Q: The target is a thioredoxin domain-containing protein from Pseudomonadota, possibly just one domain of it.

Target sequence: MPSGDEARAGPPPALGTRIEVPALPLLDGRTLHAADVQGQVVVLYWWASWCPFCAVQTPLMDKLWQAERARGLVLLGLSIDRKPEDAVAYLSKRGYAFPSAWVTPAVQRWLPKPRGLPVTVVLSRERRVVMSEAGQLFPEDVEAIARLL

Starting minibinder: DEDMTIKILRIKEKDKNGNEYTIYIGLILYKKNGKWKPFGVSVEAEDPEERKKIRKKVWEEYIDKFY

A: Every structure and outcome here comes from computer prediction, with nothing measured in a lab.

Q: What does Phe39Lys + Pro48Lys do to the binder?

A: It scores far below the starting design, which remains the template for further swaps. Phe39, on strand 3, rests against the target's Pro2, Glu6, Trp50, Ile80 and Leu117, while Pro48, on the helix, only grazes target Glu140. The mutant cannot be placed reliably. Lysine probably suits that mostly hydrophobic patch poorly, though either swap could be responsible.

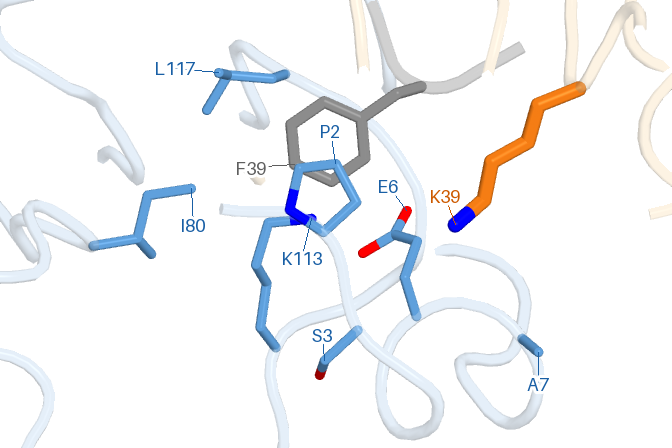
Phe39Lys laid onto the template's pose near Pro2, Ile80 and Leu117, with the old side chain gray, the new one orange and target residues blue. In every panel, a dashed line is a polar contact in that particular model; only those that persist from model to model count as bonds in the text.

Q: And Asp1Glu + Lys52Glu?

A: This pair is predicted to impair binding severely, and its pose is uncertain. Asp1, in a loop, has no consistent target contact. Lys52, on the helix, brushes target Glu133, so reversing its charge may cause repulsion.

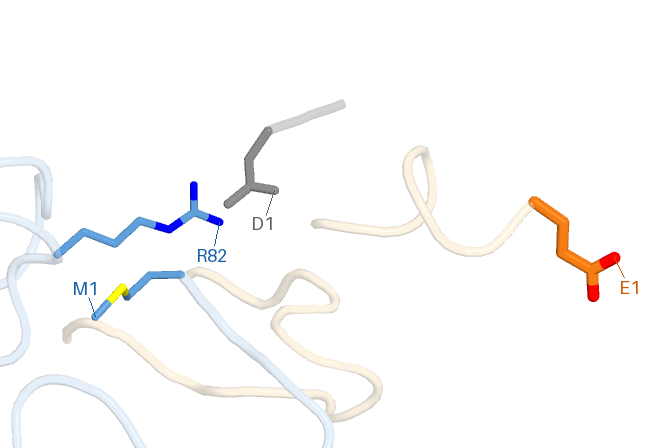
Asp1Glu laid onto the template's pose by target Met1 and Arg82.

Q: What about Arg55Asp alone?

A: It scores far below the template, with no dependable pose. From the helix, Arg55 forms a salt bridge with target Glu133 and lies against Gly135. Aspartate is shorter and negative, so it likely turns an attraction into a repulsion.

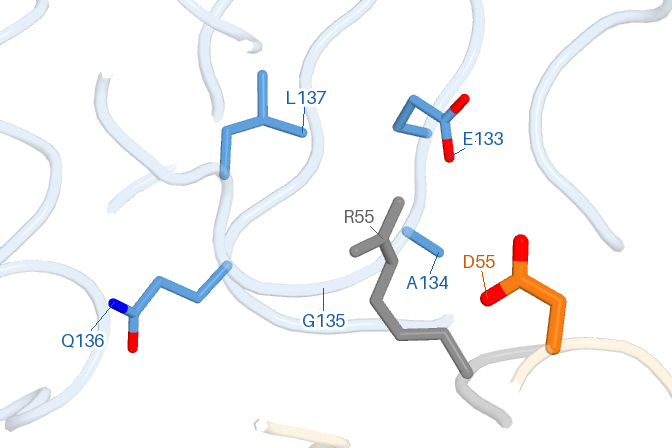
Arg55Asp laid onto the template's pose near target Glu133, Ala134 and Gly135.

Q: How does Trp59His fare?

A: It is predicted to impair binding. Trp59, on the helix, covers target Arg115, Gly116 and Ala134 and hydrogen-bonds to the Ala134 backbone. Histidine bonds to the Arg115 backbone instead and leaves Gly116. Elsewhere, binder Val41 loses its backbone bond to target Leu117, and Tyr30 leaves target Glu6. New contacts from binder Ile6, Arg55 and Ile63 apparently do not make up for the smaller ring.

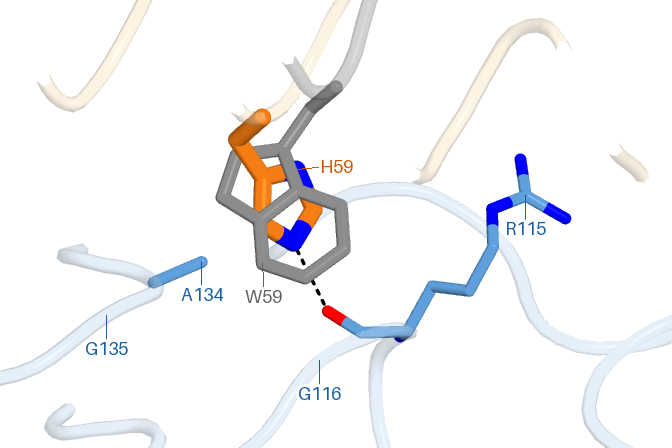
Trp59His with target Arg115, Gly116 and Ala134.

Q: What happens with Lys52Arg + Tyr67Asn?

A: This mutant scores above the template and replaces it. Where lysine hardly reached target Glu133, Arg52 lies against it and forms a salt bridge. Position 67, at the binder's tail, has no lasting contact either way. Arginine's longer reach is the likelier cause, but neither swap appears alone.

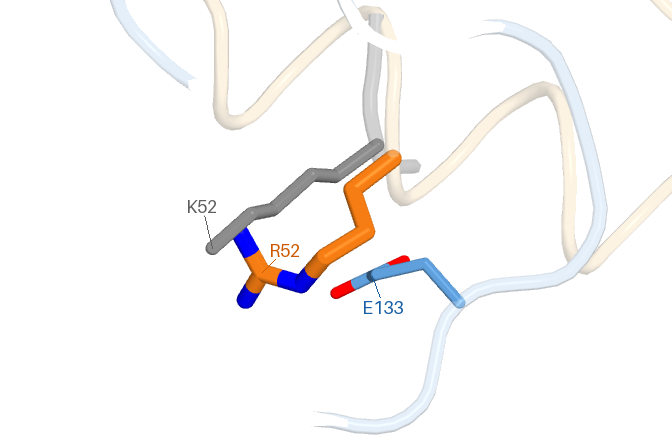
Lys52Arg beside target Glu133.

Q: And Val43Trp + Arg51Ile?

A: Predicted binding is greatly impaired, and no trustworthy pose emerges. Val43, on strand 3, only skims target Phe138. Arg51, on the helix, leans on that ring and forms salt bridges with target Glu140 and Asp141. Isoleucine cannot make those bridges, and tryptophan may be too bulky.

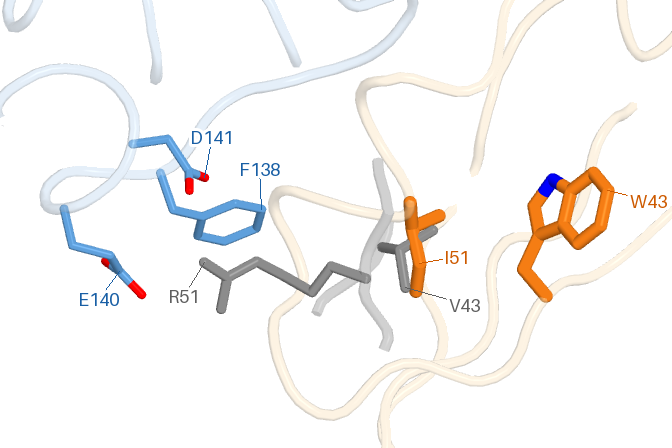
Val43Trp + Arg51Ile laid onto the template's pose near target Phe138, Glu140 and Asp141.

Q: Does Glu44Asp matter?

A: It scores about level with the template, which stays. Glu44, on strand 3, rests against target Phe138, and the shorter aspartate scarcely reaches it. That contact seems to contribute little.

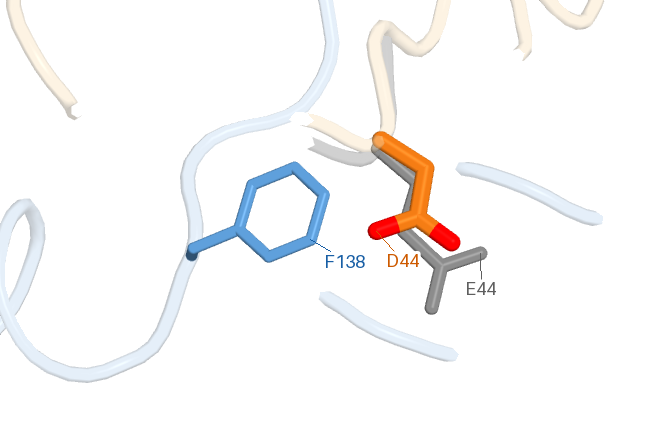
Glu44Asp next to target Phe138.

Q: What about Val41Thr + Glu60Tyr?

A: The pair falls far below the template. Thr41 keeps valine's backbone hydrogen bonds to target Leu117 and Gln136. On the helix, Glu60 grazed target Arg115, whereas Tyr60 meets Pro11. Binder Ile28, Arg55 and Asp64 gain contacts, and Tyr30 loses target Glu6. These shifts do not explain so large a drop, though a polar side chain may be unwelcome at 41.

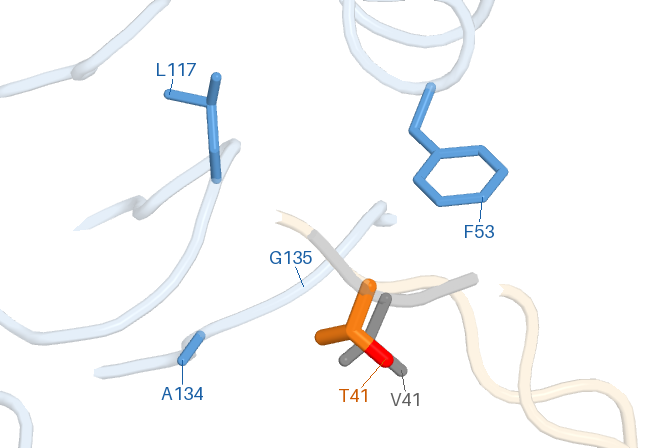
Val41Thr among target Phe53, Leu117, Ala134 and Gly135.

Q: And Val43Ile by itself?

A: It is predicted to impair binding sharply. Isoleucine skims target Phe138 just as valine does, while binder Glu44 loses its contact with that ring. Since Glu44Asp weakens that contact at no evident cost, the loss is a poor explanation. Position 43 may simply lack room for anything larger.

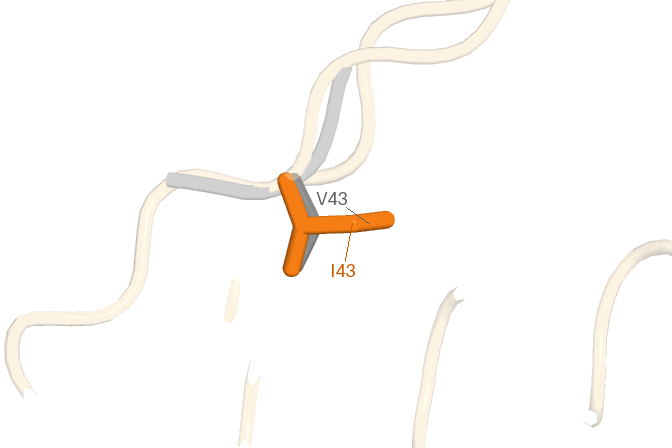
Val43Ile, with no target residue near enough to draw.

Q: How does Ser42Gly + Glu46Asp compare?

A: It lands far below the template, without a reliable pose. Ser42, on strand 3, nestles against target Phe53 and Gln136 and hydrogen-bonds to the latter. Glu46, in a loop, is only marginally near target Glu140. Glycine removes the hydroxyl and may loosen the strand, making it the stronger suspect.

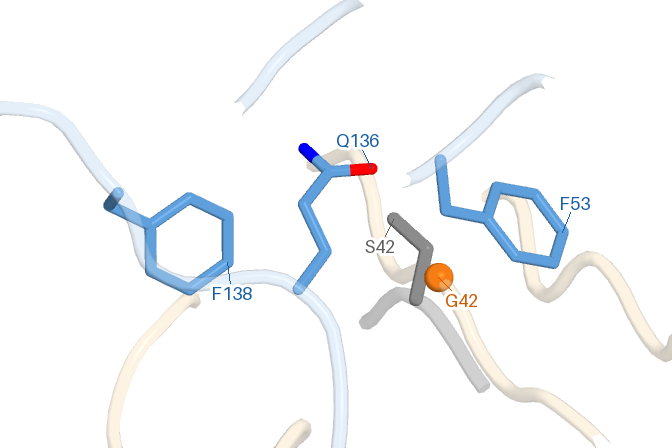
Ser42Gly near target Phe53, Gln136 and Phe138.

Q: What does Tyr30Phe + Arg55Ser do?

A: Binding is predicted to be badly impaired, and the placement is unresolved. Tyr30, on strand 2, contacts target Pro2 and Glu6, and phenylalanine keeps its ring. Serine cannot form Arg55's salt bridge to target Glu133. That fits the Arg55Asp result, although tyrosine's lost hydroxyl could also count.

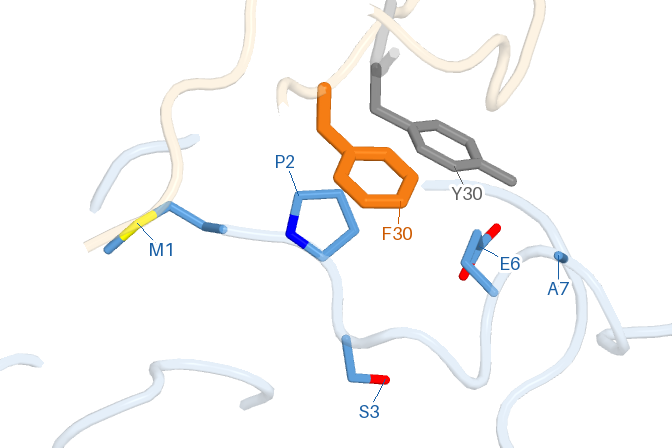
Tyr30Phe laid onto the template's pose by target Pro2, Glu6 and Ala7.

Q: And Ser42Met?

A: This swap scores far below the template and leaves the pose in doubt. Methionine lacks serine's hydroxyl and needs more room by target Phe53 and Gln136. Taken with the glycine mutant, this suggests the site prefers a small hydrogen-bonding side chain.

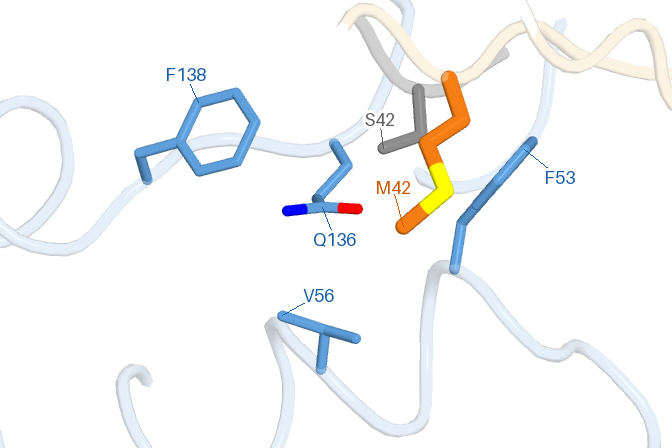
Ser42Met with target Phe53, Val56, Gln136 and Phe138.

Q: What about Phe39Glu + Arg51Gln?

A: The mutant scores far below the template, with no convincing pose. Glutamate would put a charge by target Trp50, Ile80 and Leu117, close to the like-charged Glu6. Neutral glutamine gives up the salt bridges to target Glu140 and Asp141. Either could account for the drop.

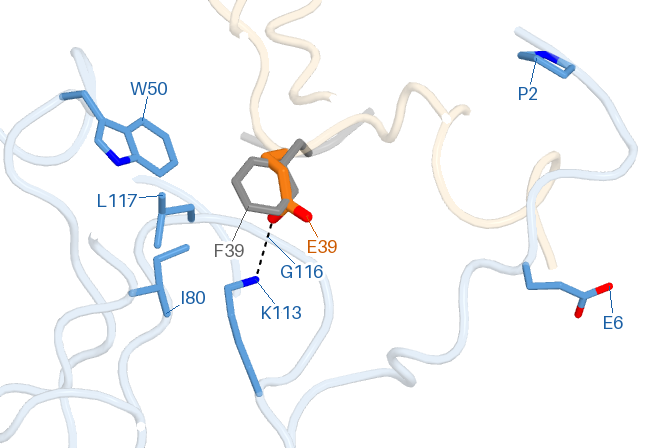
Phe39Glu near target Glu6, Trp50, Ile80 and Leu117.

Q: How about Val41Ile + Pro48Val?

A: It is predicted to impair binding. Ile41 keeps the backbone bonds to target Leu117 and Gln136, and Val48 touches target Glu140 as proline does in the current template. The contacts offer no explanation.

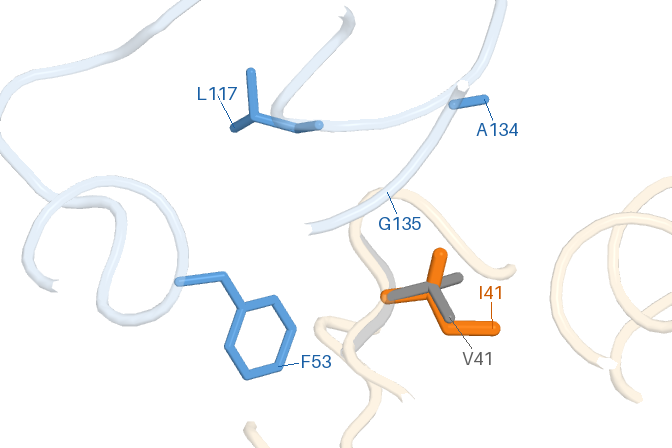
Val41Ile among target Phe53, Leu117, Ala134 and Gly135.

Q: And Ile63Val?

A: It is predicted to improve binding and becomes the template. Neither side chain at this loop position stays in contact with the target, but binder Arg55 gains a hydrogen bond to the backbone of target Ala134. The effect looks indirect, perhaps a small resettling of the helix.

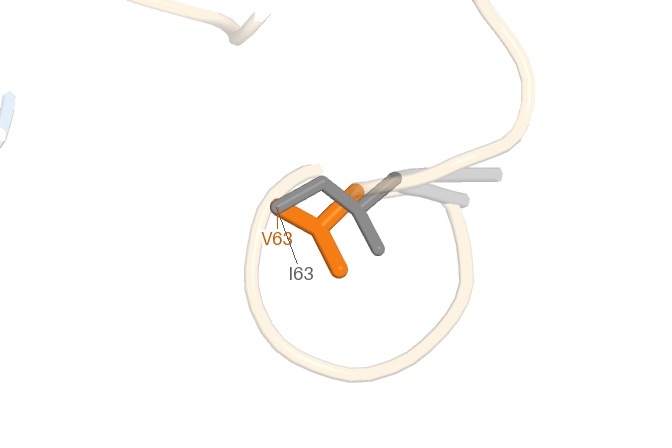
Ile63Val, with no target residue close enough to show.

Q: What does Gly26Tyr do?

A: It scores about the same as the template and is not kept. On strand 2, tyrosine rests against target Phe53, which glycine hardly reaches. There seems to be room for a ring, but no predicted benefit.

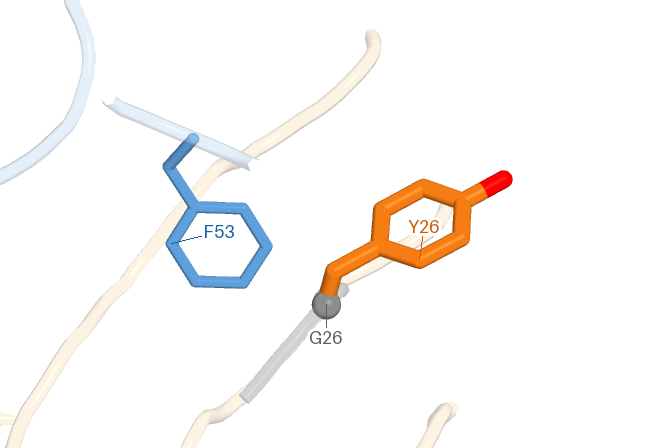
Gly26Tyr beside target Phe53.

Q: Which design is best overall?

A: The one carrying Lys52Arg + Ile63Val + Tyr67Asn. It scores far above the starting design, and its interface is predicted with confidence.

Its sequence: DEDMTIKILRIKEKDKNGNEYTIYIGLILYKKNGKWKPFGVSVEAEDPEERRKIRKKVWEEYVDKFN

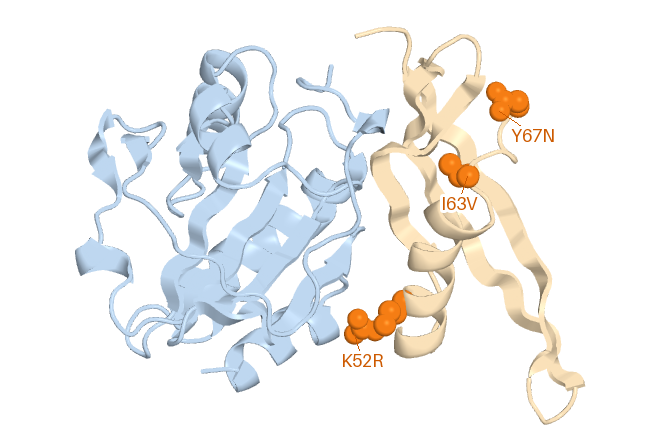
The final complex, with the target pale blue, the binder pale orange and the side chains that differ from the start as orange spheres.

Q: What does this target want from a binder?

A: The predictions favor a strand that pairs, through the backbones of binder positions 39 and 41, with target Leu117 and Gln136. They favor phenylalanine at 39 over the hydrophobic patch, serine at 42 bonding to target Gln136, and valine at 41 and 43. The evidence for 39 and 41 comes only from paired swaps.

On the helix, they favor positive charge facing the target's acids: Arg55 and probably Arg52 toward Glu133, and probably Arg51 toward Glu140 and Asp141. A large ring at 59 suits the target's Arg115, Gly116 and Ala134, and valine does better than isoleucine at 63.

The changes to avoid, by these predictions, are acids facing target Glu133, charge at binder position 39, extra bulk at 42 or 43, and a smaller ring at 59. Positions 26 and 44 appear more forgiving.